# Nanobody substitutions at the histidine kinase domain of YbdK

The target was the histidine kinase domain of the sensor histidine kinase YbdK from Bacillus subtilis.

Target sequence: KLRHDINTPLTALRLQLFYLEDQCHGQAVFESLYQQIEYISELTNEFNLYSAETLESSYIVNEEVRLNELLETAVKKWDYLYSMSGIELHYKPADQDVIWMSNTLWMERLFDNIFQNTLRHSKAKKMEVTIEHGDVFIRDDGIGFDRNESSEGLGLKIIEDTCRLLAITYELHTNDNGTGFLFSKE

Starting nanobody, numbered sequentially rather than by an antibody scheme: QVQLQQSGGGLVQAGGSLRLSCAASGRSSKLFTVGWFRQAPGKEREFVGGITRIGGETTYADSVRGRFTISRDDAKATVYLQMNSLKPEDTAVYYCATRRGGPVDLSNLDYAIWGQGTQVTVSS

All structures and binding effects described here came from a predictive model, not from experiments.

## K30R, R53F, R100N and P103F

The first mutant combined K30R, R53F, R100N and P103F, and its predicted affinity was far lower than the starting design's. Originally, binder Lys30 and Arg53 formed salt bridges with target Asp135, binder Arg100 paired with target Glu186, and binder Pro103 rested against target Arg147 and Tyr170. The mutant could not be placed reliably. Lost charge pairing may have contributed, and the starting design remained the current lead.

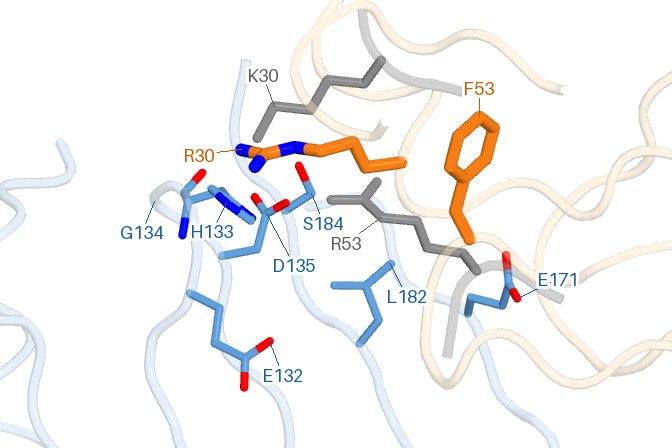
K30R and R53F, with old side chains in gray and new ones in orange, near target Asp135, Glu171 and Ser184 in blue. Throughout, dashed lines are the polar contacts of just the one model drawn; some don't hold up in repeat predictions, and the text doesn't count them.

## I54L, E57T and G101Y

With I54L, E57T and G101Y, computed binding went down sharply. The binder's Ile54 had nestled among target Arg139, Glu171, Gly180, Phe181 and Leu182, its Glu57 had hydrogen-bonded to target His173 and Asn175, and its Gly101 had grazed target Thr169 and Tyr170. No dependable complex emerged to show which change mattered.

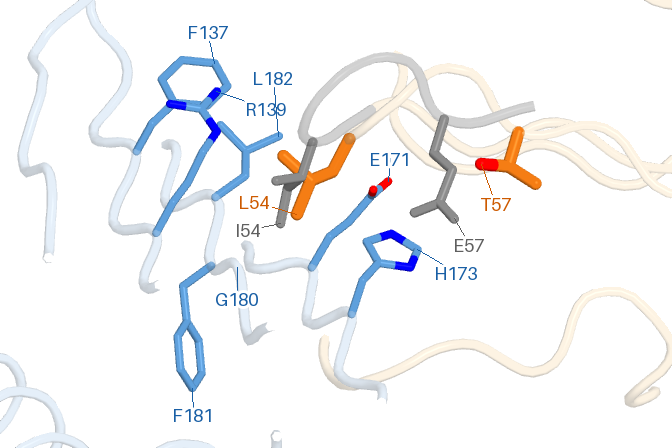
I54L and E57T beside target Arg139, His173 and Phe181.

## S28R, T52S, P103N and V104R

Together, S28R, T52S, P103N and V104R were predicted to be very harmful. Binder Ser28 had hydrogen-bonded to target Glu186, and binder Thr52 had leaned on target His173. In CDR3, Val104 had lain against target Glu171 and His173 while pairing its backbone with target Leu172. A long, charged arginine might have disturbed that pairing, but the mutant's position was too uncertain to tell.

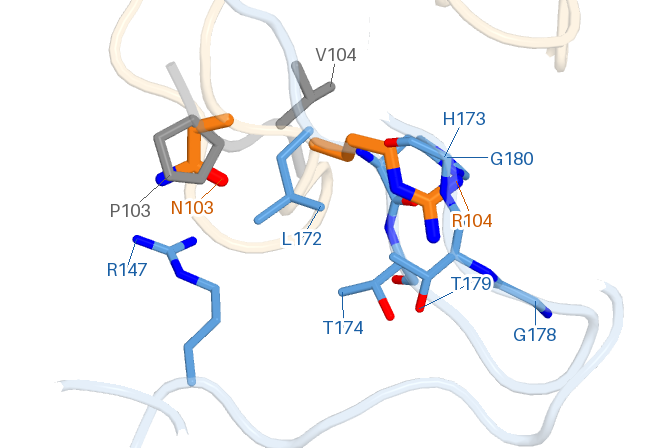
V104R and P103N near target Arg147, Leu172 and His173.

## K30R, T33P and G102N

The mutant carrying K30R, T33P and G102N was far inferior by the score, with no well-defined binding mode. Binder Thr33 had made backbone and side-chain hydrogen bonds to target Glu171, and binder Gly102 had paired with the backbone of target Tyr170 and Leu172. Proline lacks both a hydroxyl and an amide hydrogen, making T33P a plausible but unproven cause.

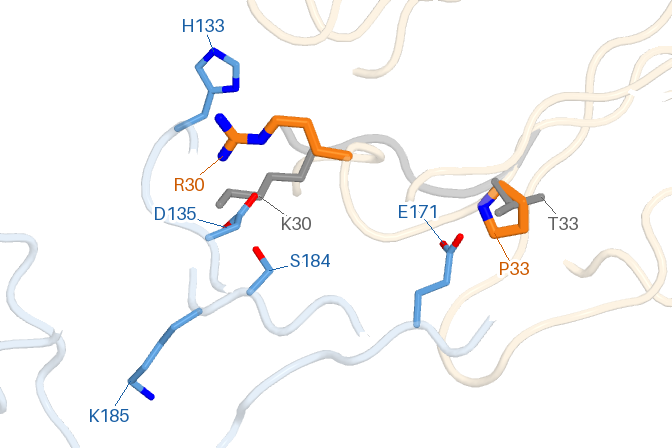
K30R and T33P with target Asp135, Glu171 and Ser184.

## K30Q, T52Q, I54F and P103Y

Predicted affinity was much lower after K30Q, T52Q, I54F and P103Y. Glutamine removed the charge that binder Lys30 had offered target Asp135, and the other changes enlarged side chains already touching the target. Either effect could have hurt, and there was no trustworthy structure to separate them.

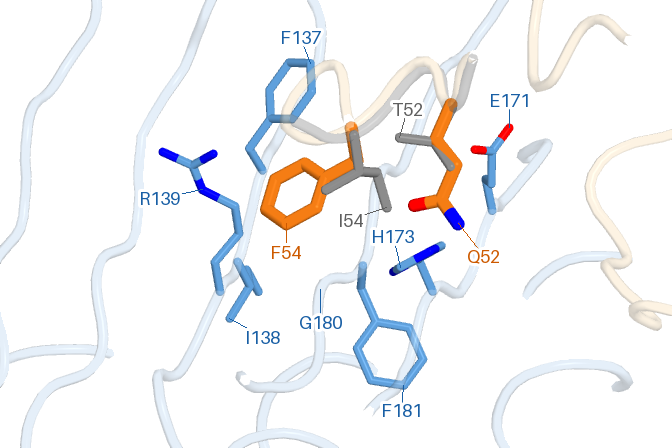
I54F and T52Q near target Arg139, His173 and Phe181.

## R100Y

On its own, R100Y was predicted to be very harmful, leaving the nanobody without a reliable placement. It replaced the flexible CDR3 arginine that paired with target Glu186 by a neutral ring. The ring's bulk may have mattered as much as the missing salt bridge, or more.

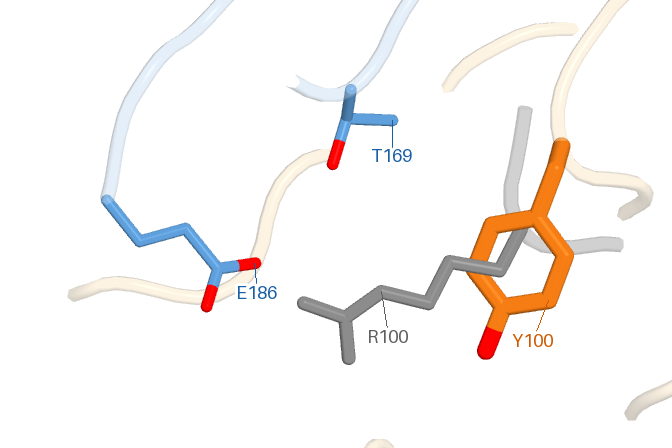
R100Y beside target Thr169 and Glu186.

## P103T

P103T was predicted to be harmless, leaving computed binding about level. Like proline, the binder's threonine lay against target Arg147, but it touched target Leu172 in place of Tyr170. This seemed an even exchange, and the starting design stayed the current lead.

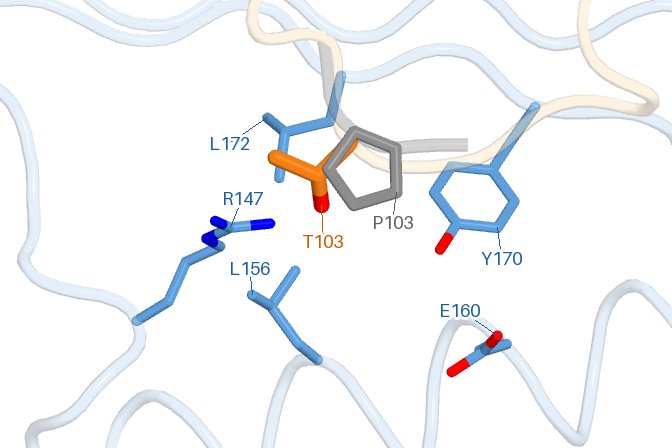
P103T among target Arg147, Tyr170 and Leu172.

## I54V, G55A and V104I

With I54V, G55A and V104I, computed binding went up. The smaller Val54 in CDR2 still touched target Glu171 and Gly180 through Leu182, while adding contact with target His173 and backbone hydrogen bonds to target Arg139 and Glu171. Binder Ala55 only brushed target His173. Binder Ile104 kept the pairing with target Leu172 and gained a backbone hydrogen bond to target Arg147.

Trimming position 54 may have let its loop settle closer, although this mutant did not isolate that effect. All three changes entered the current lead.

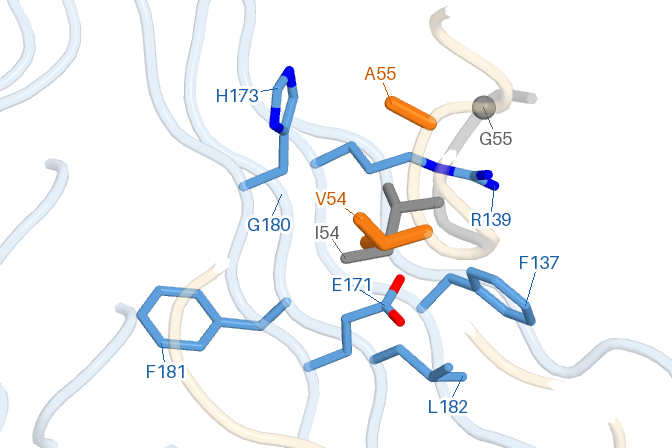
I54V and G55A near target Arg139, Glu171 and His173.

## F32S, R53K, A55L and D105N

Adding F32S, R53K, A55L and D105N gave a mutant far inferior by the score. Binder Phe32 had covered target Thr169, Leu182 and Ser184, a patch serine could hardly span. Binder Arg53 had engaged target Asp135, Glu171 and Leu182, whereas binder Ala55 and Asp105 were peripheral. The first two changes were therefore the likelier causes, though no credible complex confirmed this.

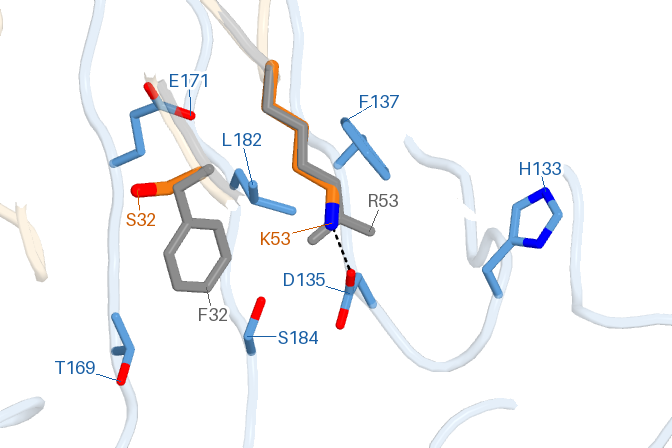
R53K and F32S with target Asp135, Thr169 and Leu182.

## P103T alongside Val54, Ala55 and Ile104

Tried in the new background, P103T was predicted to be helpful and was carried forward. Binder Thr103 again kept contact with target Arg147 and exchanged target Tyr170 for Leu172. These contacts did not explain why a previously neutral change now helped, though the neighboring Ile104 may have played a part.

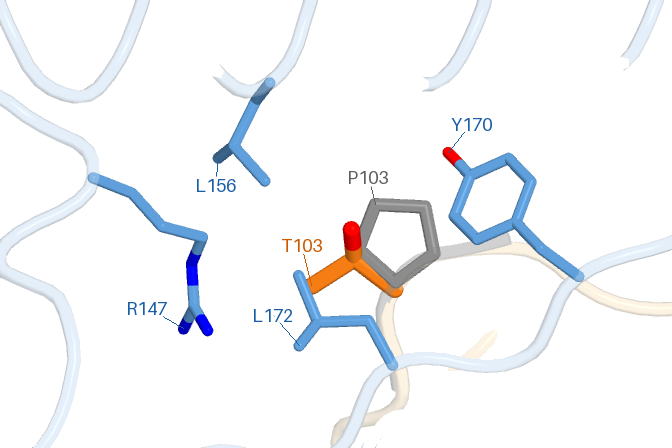
P103T beside target Arg147, Tyr170 and Leu172.

## S28K, R53I, V54Y and G102H

Computed binding went down steeply with S28K, R53I, V54Y and G102H, and the nanobody's placement became uncertain. Isoleucine could not reproduce binder Arg53's salt bridge to target Asp135. Rings also replaced binder Val54 and Gly102, both close enough to the target for backbone hydrogen bonds, so crowding was another possible cause.

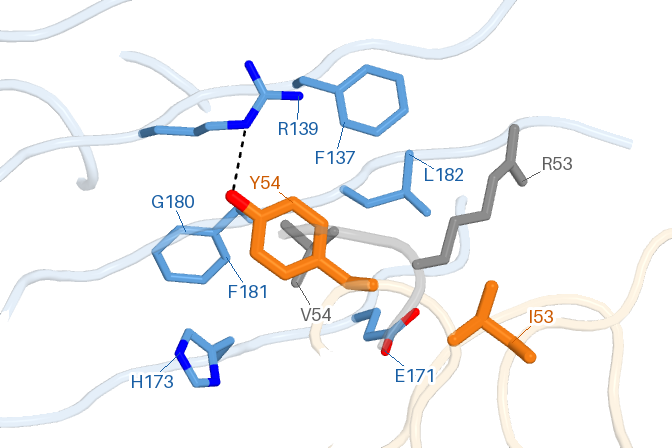
V54Y and R53I near target Arg139, Glu171 and Leu182.

## V54W

The single change V54W made predicted affinity far lower. Binder Val54 had fitted against target Glu171, His173 and Gly180 through Leu182, whereas tryptophan yielded no convincing arrangement. The site probably lacked room for an indole ring.

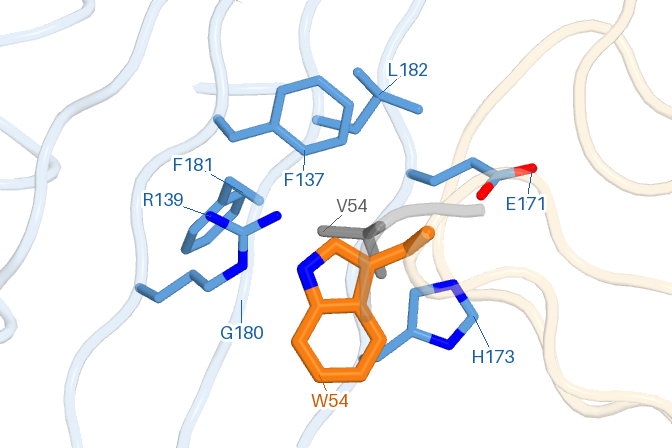
V54W among target Glu171, His173, Phe181 and Leu182.

## S28N, R100N, G102L and T103I

The combination of S28N, R100N, G102L and T103I was superior by the score and became the current lead. CDR3 shifted its register along the target strand by one residue. Binder Gly101 took over the backbone pairing with target Tyr170 and Leu172 from position 102, while the new Leu102 lay against target Arg147 and Leu172, as binder Thr103 had done. Binder Ile103 inherited Ile104's contact with target Glu171 and pairing with target Leu172. It also touched target His173 and made a backbone hydrogen bond to it.

Elsewhere, binder Asn28 lost serine's hydrogen bond to target Glu186, and binder Asn100 rested on target Thr169, to which arginine had hydrogen-bonded in the previous lead. The shift seemed to preserve a glycine against the strand while placing aliphatic side chains after it, but no single change could be credited.

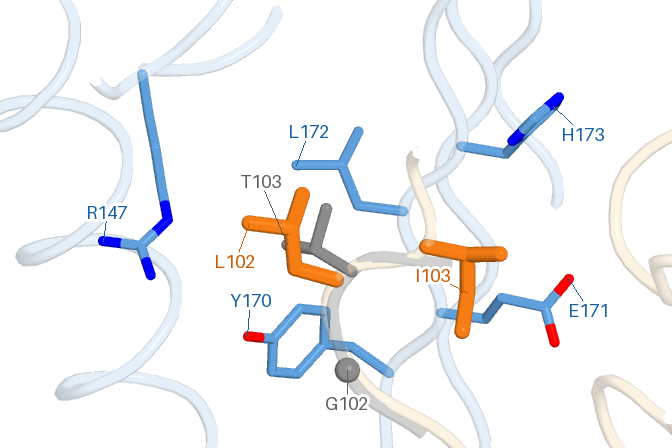
T103I and G102L with target Arg147 and Tyr170 through His173.

## V54I, N100R and L102N

Taken together, V54I, N100R and L102N were predicted to be very harmful. Binder Ile54 touched more of the target than valine had, and binder Arg100 regained its salt bridge with target Glu186. However, binder Asn102 traded leucine's packing for a hydrogen bond to target Tyr170, and binder Ile103 lost its backbone bond to target His173. The added contacts apparently could not offset these losses.

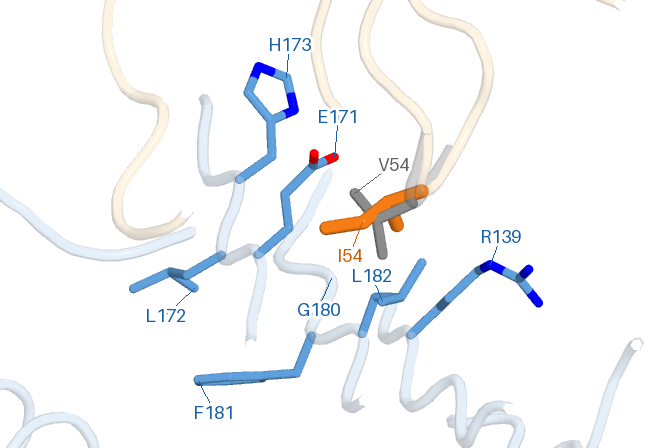
V54I beside target Arg139, Glu171, Leu172 and His173.

## K30E, R53Y, V54H and N100F

Predicted affinity was much lower for K30E, R53Y, V54H and N100F, and no reliable complex was obtained. Binder Lys30 and Arg53, both partners of target Asp135, were gone, and glutamate may have repelled that acid. The rings at binder positions 54 and 100 also echoed earlier unfavorable single changes.

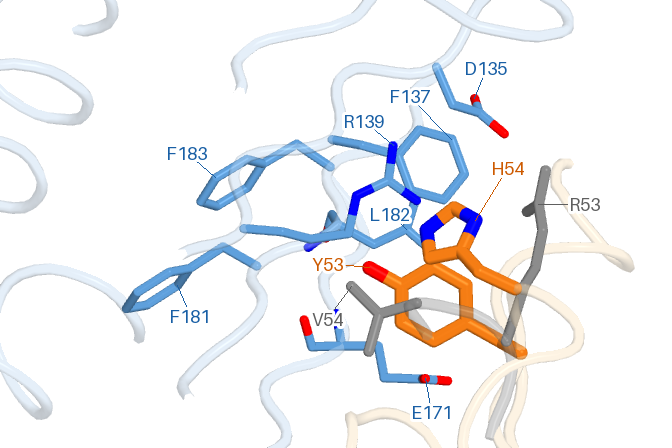
V54H and R53Y near target Asp135, Arg139 and Glu171.

## V54I

Restoring the original residue with V54I alone made computed binding go down. Binder Ile54 kept the backbone hydrogen bonds to target Arg139 and Glu171 but no longer packed against the latter. In CDR3, Ile103 lost its bond to target His173, although Ile104 gained contact with target Arg147. One extra methylene seemed enough to disturb the fit of both loops, and valine was retained.

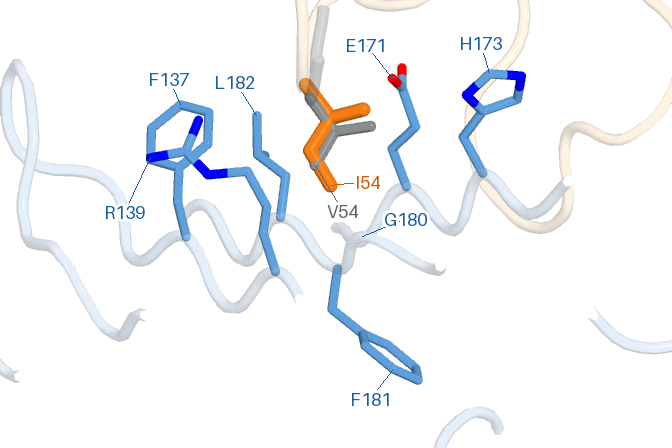
V54I with target Glu171, Gly180, Phe181 and Leu182.

## R53Y, N100H, I103Y and I104L

The mutant with R53Y, N100H, I103Y and I104L was far inferior by the score. It removed binder Arg53's salt bridge and put rings where binder Asn100 and Ile103 had met the target strand. Binder Ile104 had only skimmed target His173 and Thr174, so its replacement was a less likely cause, but the mutant's geometry remained unresolved.

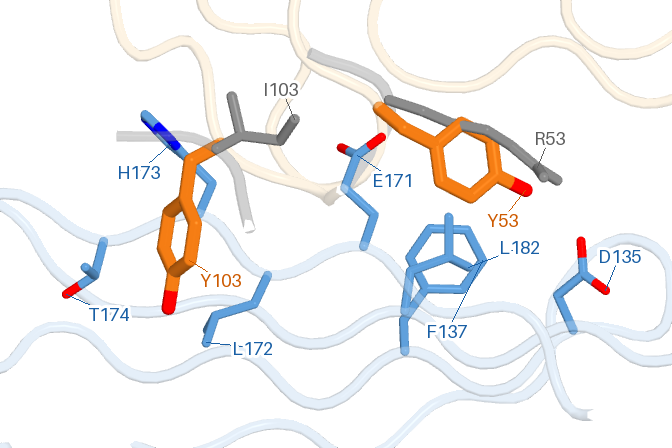
R53Y and I103Y near target Asp135, Glu171 and His173.

## L102N

By itself, L102N was predicted to be very harmful and was not kept. Binder Leu102 had lain against target Arg147 and Leu172, whereas asparagine turned to target Tyr170 and hydrogen-bonded to its backbone. Binder Gly101 lost its pairing with target Tyr170 and Leu172, and binder Asn100 left target Thr169. The amide may have competed with the loop's own backbone for the strand, besides giving up nonpolar contact.

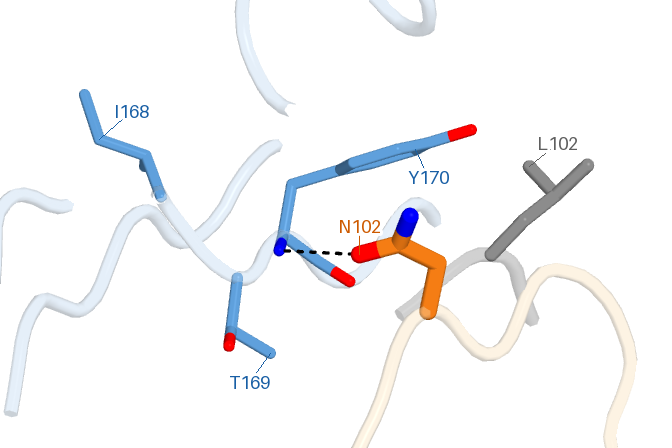
L102N beside target Ile168, Thr169 and Tyr170.

## The final design

The best design carried S28N, I54V, G55A, R100N, G102L, P103I and V104I. Its predicted affinity was far higher than the starting nanobody's, and its interface was modelled with confidence.

Final sequence: QVQLQQSGGGLVQAGGSLRLSCAASGRNSKLFTVGWFRQAPGKEREFVGGITRVAGETTYADSVRGRFTISRDDAKATVYLQMNSLKPEDTAVYYCATRNGLIIDLSNLDYAIWGQGTQVTVSS

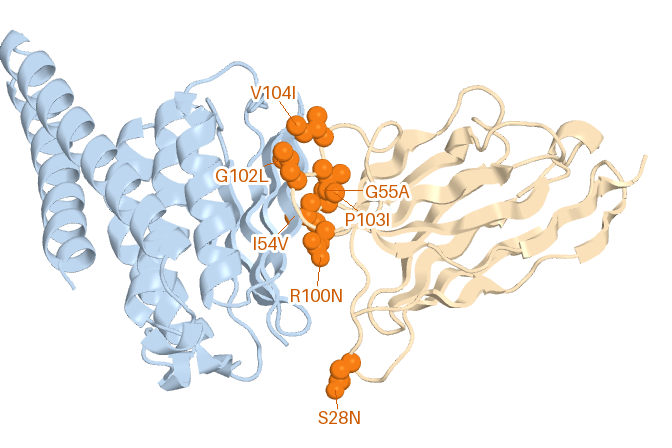
The whole final complex, with the target in pale blue, the binder in pale orange and side chains that differ from the start as orange spheres.

## What the predictions favored

The predictions favored a CDR3 whose backbone paired with the target strand at Tyr170 and Leu172. In the best arrangement, binder Gly101 and Ile103 supplied that pairing, with aliphatic Leu102 against target Arg147 and Leu172. In CDR2, compact valine was preferred at position 54, beside target Gly180 through Leu182.

Every lead kept positive Lys30 and Arg53 facing target Asp135, aromatic Phe32 over target Leu182, and the hydroxyl-bearing Thr33 at target Glu171. Binder Thr52 and Glu57 completed the site near target His173. None of these was changed alone, so their individual importance remained an inference.

The predictions disfavored side chains larger than valine at binder position 54, rings at 100, asparagine at 102, and combinations that removed a positive charge facing target Asp135. Contacts with target Glu186 appeared dispensable in the final arrangement, where close backbone pairing and well-sized nonpolar side chains seemed to count for more.